The target is Glycos_transf_2 from Lactobacillaceae, possibly a single domain of the protein.

Target sequence: MLIVFFVIIATYNGEKYIQKQLQSILNQRQQPDEVIIRDDCSTDSTGNLIESFIKENGLSNWSFKINAFNKGYRGNF

Starting binder sequence: MLRIALISPFVPERDGKPRRWNLGVEASDGSANLGVRIEDVDRATSLFAQMMDQLNKVASDGMPLDDALRRIKALAGLPPDATREPFDPDDN

Structure prediction before any mutation:
């Protein structure tokens, strides 16, 4: 059976924690097939930190999108 | 094709209430639907990495998903029959 492993991250005002979380993915010996990050209309530097992380590490199988409005936990899944 | 998702919503502190982290595992065929609520940031970060390691073994090494789920439940301090808790936006 073919298995595709995704990591899905929903963030909101996580500027203090997001870089450590994203780095923990890169620290894995094996990488997921895709990483999907949805920002729930953060008002801090969370979105900028995510964009910089992806660009600086050349992560082509990662995607980042900012929601047009805050969806909360359920709305991001 | 089987799709397995590790889901990590980050819910920071709201109006002085404690933070809540909901880590989830879902499979497209319905064979996995697990959620873990964690308030401690360091524990949540550590568990996220441990969950990812187990699920990578399913995807890359052929570990049965049920074995990975049992290991994840043990790492999270959950009973073997644990399932996803209902979402509560107020999280007591």
């Amino acid at each position: 059976m073919l298995i595709v492993f995704f990591v899905i991250i929903a963030t909101y005002n996580g500027e203090k924690y997001i870089q450590k979380q994203l780095q923990s993915i890169l620290n894995q010996r094996q990488q997921p097939d895709e990483v999907i990050i949805r920002d729930d209309c953060s008002t801090d530097s969370t979105g900028n930190l995510i964009e910089s992380f992806i660009k600086e590490n050349g992560l082509s199988n990662w995607s980042f999108k900012i929601n047009a409005f805050n969806k909360g936990y359920r709305g991001n899944f | 094709m089987l799709r397995i998702a590790l889901i990590s919503p980050f819910v920071p502190e709201r109006d002085g209430k404690p933070r809540r982290w909901n880590l989830g595992v879902e499979a497209s065929d319905g064979s996995a639907n697990l959620g873990v609520r964690i308030e401690d940031v360091d524990r949540a970060t550590s568990l996220f990495a441990q969950m990812m390691d187990q699920l990578n073994k399913v995807a890359s090494d052929g570990m049965p998903l049920d074995d990975a789920l049992r290991r994840i439940k043990a790492l999270a301090g959950l009973p073997p029959d644990a399932t996803r808790e209902p979402f509560d936006p107020d999280d007591n």

All structures and binding effects described here are computed predictions, not measurements.

## Variant 1: I4→V + F87→M

When I4→V + F87→M is introduced into the starting design, predicted binding is essentially unchanged. On the binder's first strand, the shorter V4 loses contact with target I3 and F5 but keeps its backbone hydrogen bonds to target V4 and F6. Loop residue 87 lets go of target R74. The lost side-chain contacts appear dispensable, and the starting design remains the working design.

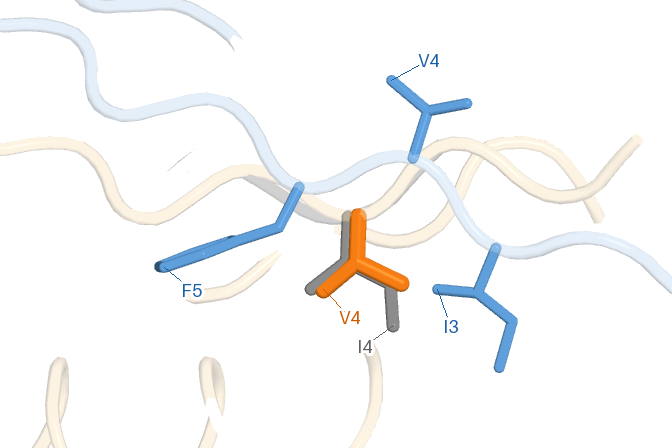
I4→V beside target I3, V4 and F5, with the old side chain gray, the new one orange and target residues blue. Dashes in these pictures mark polar contacts in a single prediction; only those that persist from model to model count as bonds in the text.

## Variant 2: L6→G + N22→S

The outcome of L6→G + N22→S is a predicted loss of binding. Binder L6 lies against target F5 and V7. Glycine gives up those contacts and the backbone hydrogen bond to target F6, whereas S22, on the second strand, still touches target Y73. A stripped, more flexible first strand is the likelier cause, though neither substitution is tested alone.

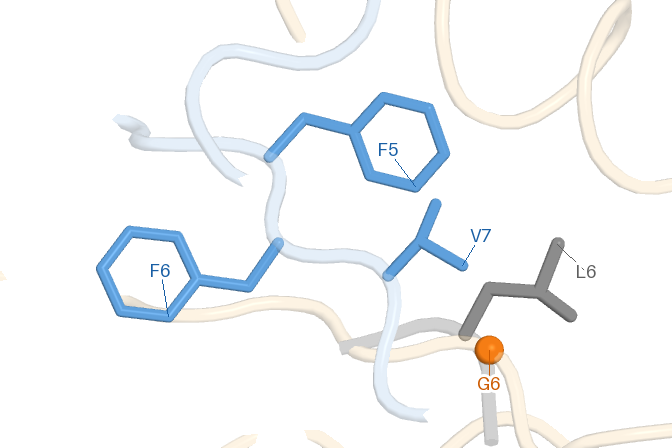
L6→G with target F5, F6 and V7.

## Variant 3: A59→W

The A59→W variant is predicted to bind worse. The helix alanine only grazes target I3 and F5, while tryptophan presses against them and Q30 and hydrogen-bonds to the I3 backbone. However, binder N56 loses target F5, and binder P9 loses target Y73 and F77. The bulky ring may unsettle more than it adds.

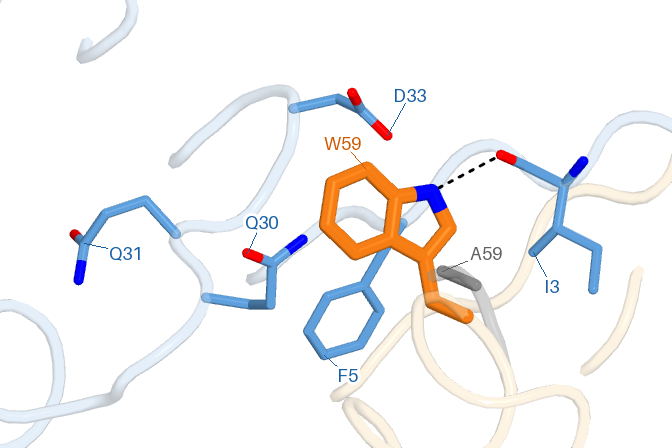
A59→W with target I3, F5 and Q30.

## Variant 4: P12→Y

With P12→Y in the working design, modelled binding stays about the same. The new loop tyrosine keeps proline's contact with target Y12 but not with N13. Small gains at binder F10 and V11 may balance that loss.

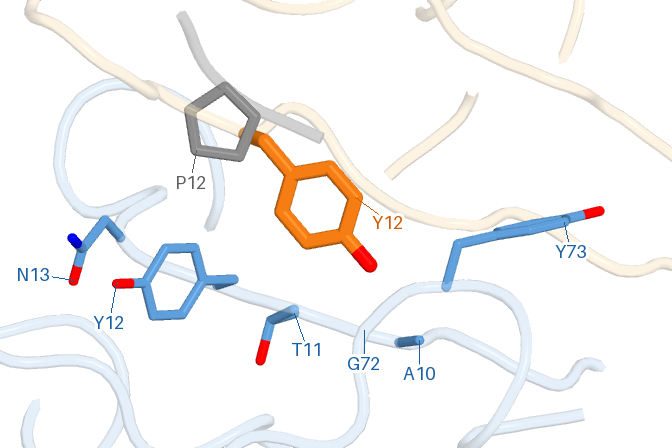
P12→Y with target Y12 and N13.

## Variant 5: R3→N

The outcome of R3→N is no real change in predicted binding. Either side chain rests against target F6, so this strand position seems to need neither arginine's length nor its charge.

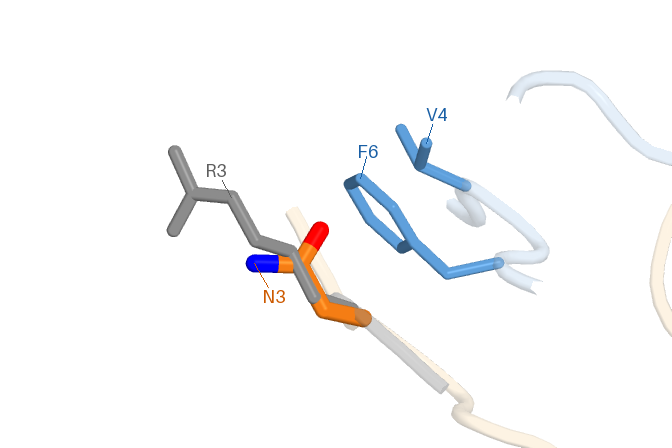
R3→N with target V4 and F6.

## Variant 6: N22→L + F87→Q

The N22→L + F87→Q variant is expected to bind about as well. Leucine meets target Y73 as asparagine does, and glutamine only brushes target R74. As in variant 1, the aromatic ring at binder position 87 looks optional.

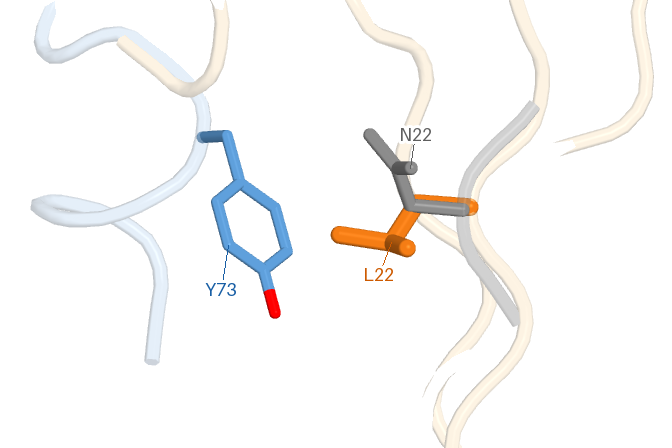
N22→L with target Y73.

## Variant 7: F10→Y + S60→N

When F10→Y + S60→N is introduced, predicted binding improves. At the end of the first strand, Y10 touches target T11, replacing phenylalanine's contacts with G14 and Y17 and its backbone bond to A10. On the helix, the longer N60 reaches target Q30, which serine hardly meets. Binder R19 also gains hydrogen bonds to the backbone of target Y12 and N13. The credit cannot be divided between the substitutions, and both enter the working design.

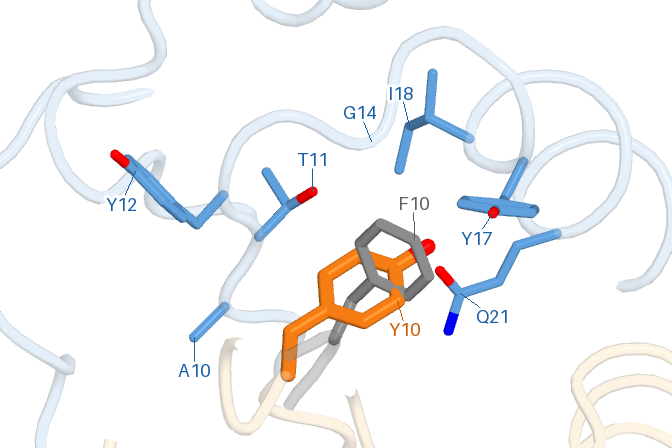
F10→Y with target A10, T11, G14 and Y17.

## Variant 8: E26→S

The outcome of E26→S is no real change in computed binding. Neither side chain at this second-strand position holds a lasting contact with the target, which probably explains why the charge can go.

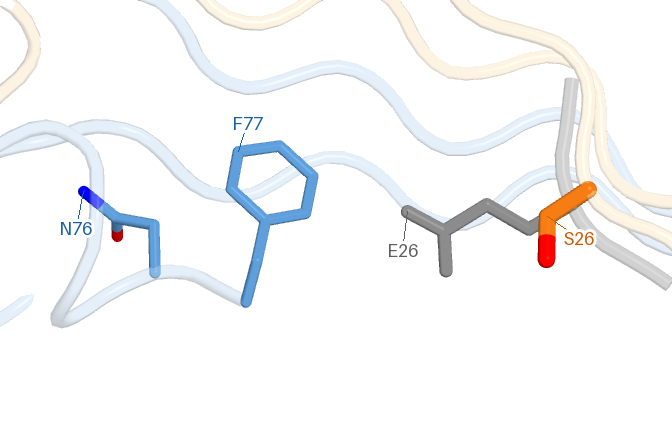
E26→S with target N76 and F77.

## Variant 9: F48→M + L55→W

The F48→M + L55→W variant is predicted to bind far worse. On the binder helix, the F48 ring spans target V7, Q21 and I25, while methionine retains only I25. W55 adds target I3 to leucine's contact with F5, but neighboring binder N56 loses F5 and its hydrogen bond to the Q30 backbone. An underfilled site at 48, crowding at 55, or both could be responsible.

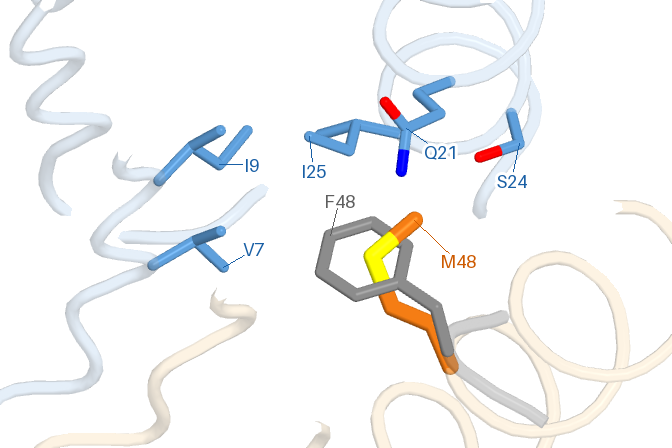
F48→M with target V7, Q21 and I25.

## Variant 10: L55→Q

When L55→Q is introduced, predicted binding weakens sharply. Glutamine still touches target F5, but the binder shifts. Its L2 loses backbone pairing with target L2 and V4, and its I4 and L6 pair further along, with target I8 and A10. A polar amide probably suits this hydrophobic spot poorly, and leucine may help hold the strands in register.

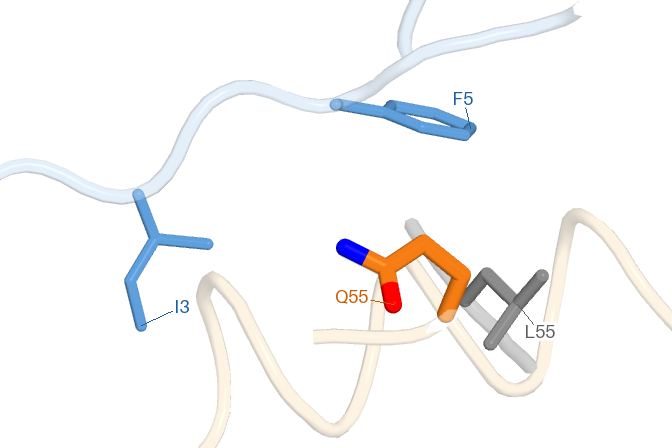
L55→Q with target I3 and F5.

## Variant 11: M1→R + N56→R

The outcome of M1→R + N56→R is a large predicted loss of binding. The N-terminal R1 adds contact with target F6. On the helix, R56 forms a salt bridge with target D33 but lacks asparagine's hydrogen bond to the Q30 backbone. Binder F48 also loses target Q21, and binder A49 its bond to target Q28. The helix may sit less well, though either arginine could be the cause.

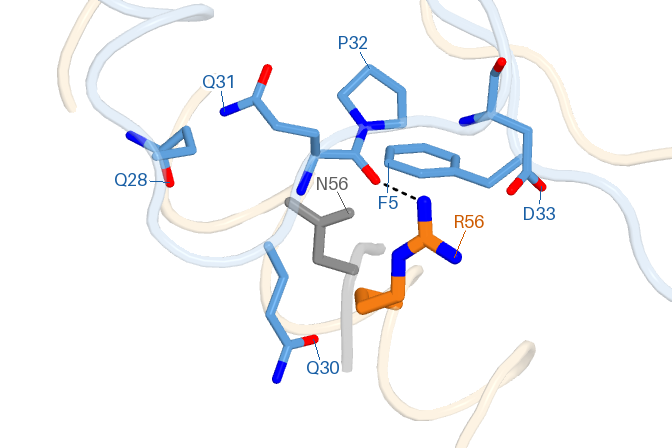
N56→R with target F5, Q30 and D33.

## Variant 12: M1→V + E26→W

The M1→V + E26→W variant binds about as well in the model. Binder V1 touches target L2 instead of V4, and W26 finds no stable partner on the target. Methionine therefore seems unnecessary at the terminus, and bulk at 26 brings no evident benefit.

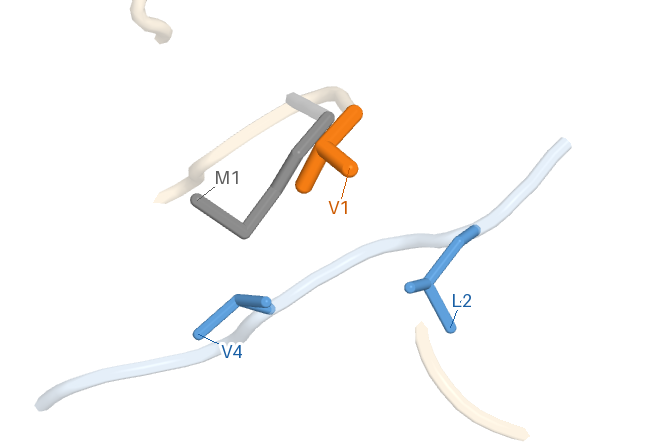
M1→V with target L2 and V4.

## Variant 13: A5→L + R19→V

Adding A5→L + R19→V to the working design greatly weakens predicted binding. Leucine on the first strand makes fuller contact with target I8. In the binder loop, valine cannot replace arginine's hydrogen bonds to the backbone of target Y12 and N13, and only skims Y17. Losing these bonds is a plausible cause, but harm from L5 is not excluded.

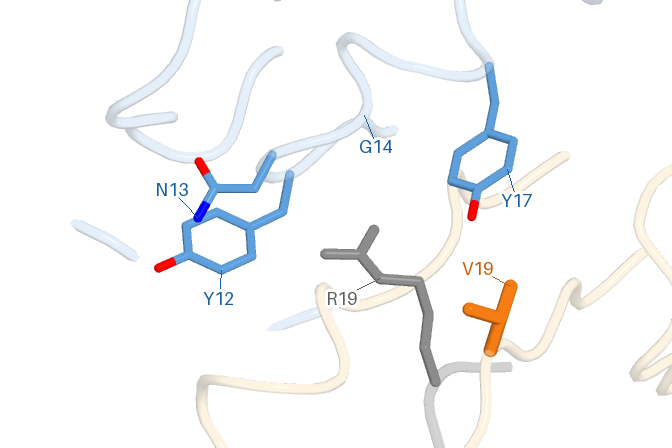
R19→V with target Y12, N13 and Y17.

## Variant 14: I4→W + R19→Q

The outcome of I4→W + R19→Q is a steep drop in predicted binding. W4 contacts target F6, I8 and F77, but the backbone bonds to target V4 and F6 disappear, and binder L6 leaves target F5 and V7. Q19, though polar, also fails to bond to target Y12 and N13. Disrupted strand pairing and the missing arginine may both contribute.

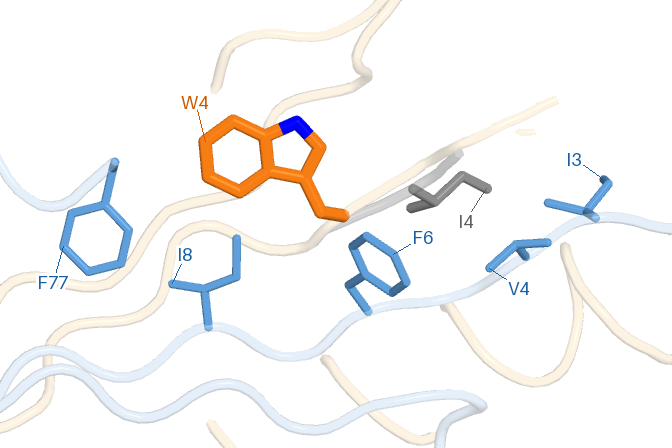
I4→W with target V4, F6, I8 and F77.

## Variant 15: T45→L

The T45→L variant is predicted to bind better. Leucine keeps threonine's contact with target K20 and extends to Q21, while binder F48, a helical turn away, gains target I9. The longer nonpolar side chain probably fills the space between the helices better, lying along the carbon stretches of lysine and glutamine. L45 joins the working design.

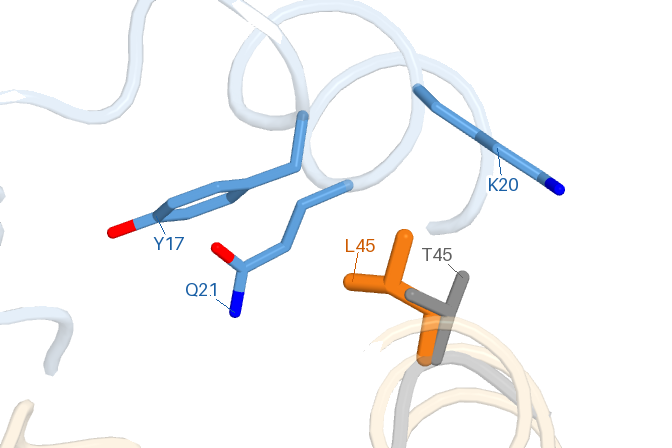
T45→L with target Y17, K20 and Q21.

## Variant 16: I7→E + P9→T

When I7→E + P9→T is introduced, computed binding improves. On the first strand, E7 keeps target F77 but loses I8, and T9 adds target A10 to proline's contacts with Y73 and F77. Binder Y10 moves off target T11 and Y12, bonds to the A10 backbone and meets G14 and Y17. Threonine favors strands more than proline does and may help the pairing, but its effect is not isolated. Both substitutions are carried forward.

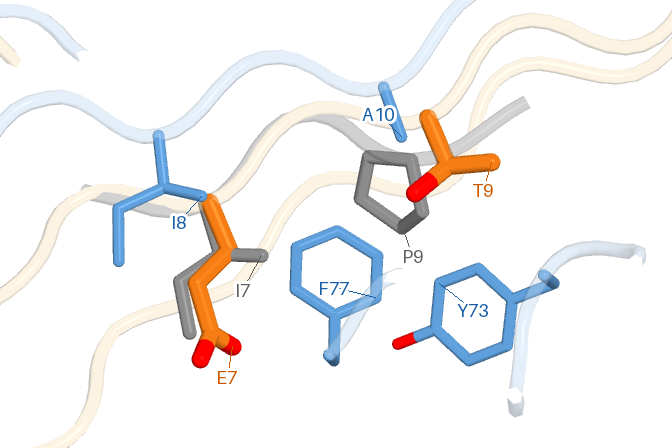
I7→E + P9→T with target I8, A10, Y73 and F77.

## Variant 17: N60→T

The outcome of N60→T is no real change in predicted binding. Threonine lies against target Q30 much as asparagine does, suggesting that the amide is not essential. The working design keeps N60.

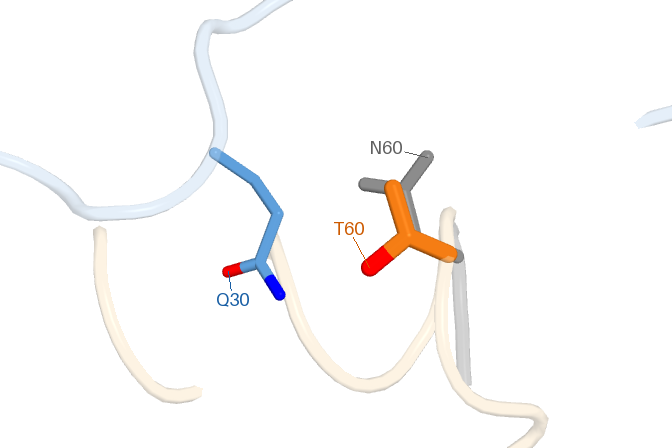
N60→T with target Q30.

## What the predictions favor

The best design overall is variant 16, carrying I7→E + P9→T + F10→Y + T45→L + S60→N. It is predicted to bind far better than the starting design, with a confidently modelled interface.

Final binder sequence: MLRIALESTYVPERDGKPRRWNLGVEASDGSANLGVRIEDVDRALSLFAQMMDQLNKVANDGMPLDDALRRIKALAGLPPDATREPFDPDDN

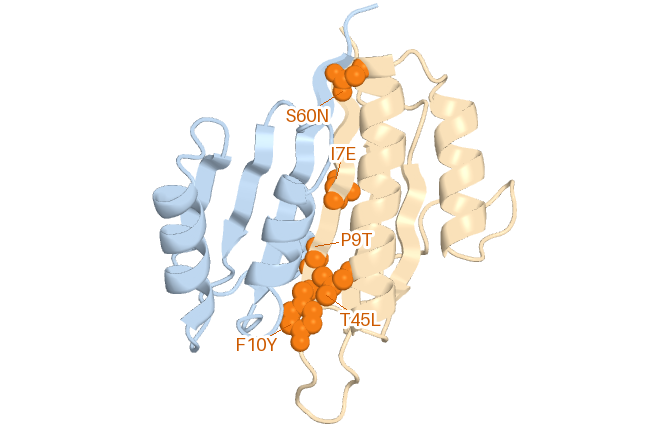
The final complex, with the target pale blue, the binder pale orange and side chains that differ from the start as orange spheres.

The predictions favor a binder strand whose positions 2, 4, 6, 8 and 10 pair with the target backbone from L2 to A10. Isoleucine or valine suits binder position 4, and leucine at 6 covers target F5 and V7. E7 with T9 is favored near target F77, as is Y10 when introduced with N60.

On the binder helix, the models favor leucine at 45 against target K20 and Q21, phenylalanine at 48 over target V7, I9, Q21 and I25, and leucine at 55 against target F5. Near target Q30, they favor asparagine at binder position 56 and a modest polar side chain at 60. Binder R19 is worth keeping, although it is only replaced alongside other substitutions and its bonds are not among the final model's steady contacts. Binder positions 1, 3, 12, 22, 26 and 87 each tolerate some change.

The clearest substitutions to avoid are L55→Q and A59→W, each unfavorable alone. L6→G, I4→W, F48→M, L55→W and N56→R are suspect from paired variants. Throughout, a new contact or salt bridge does not make up for disturbed strand pairing or helix packing in the predictions.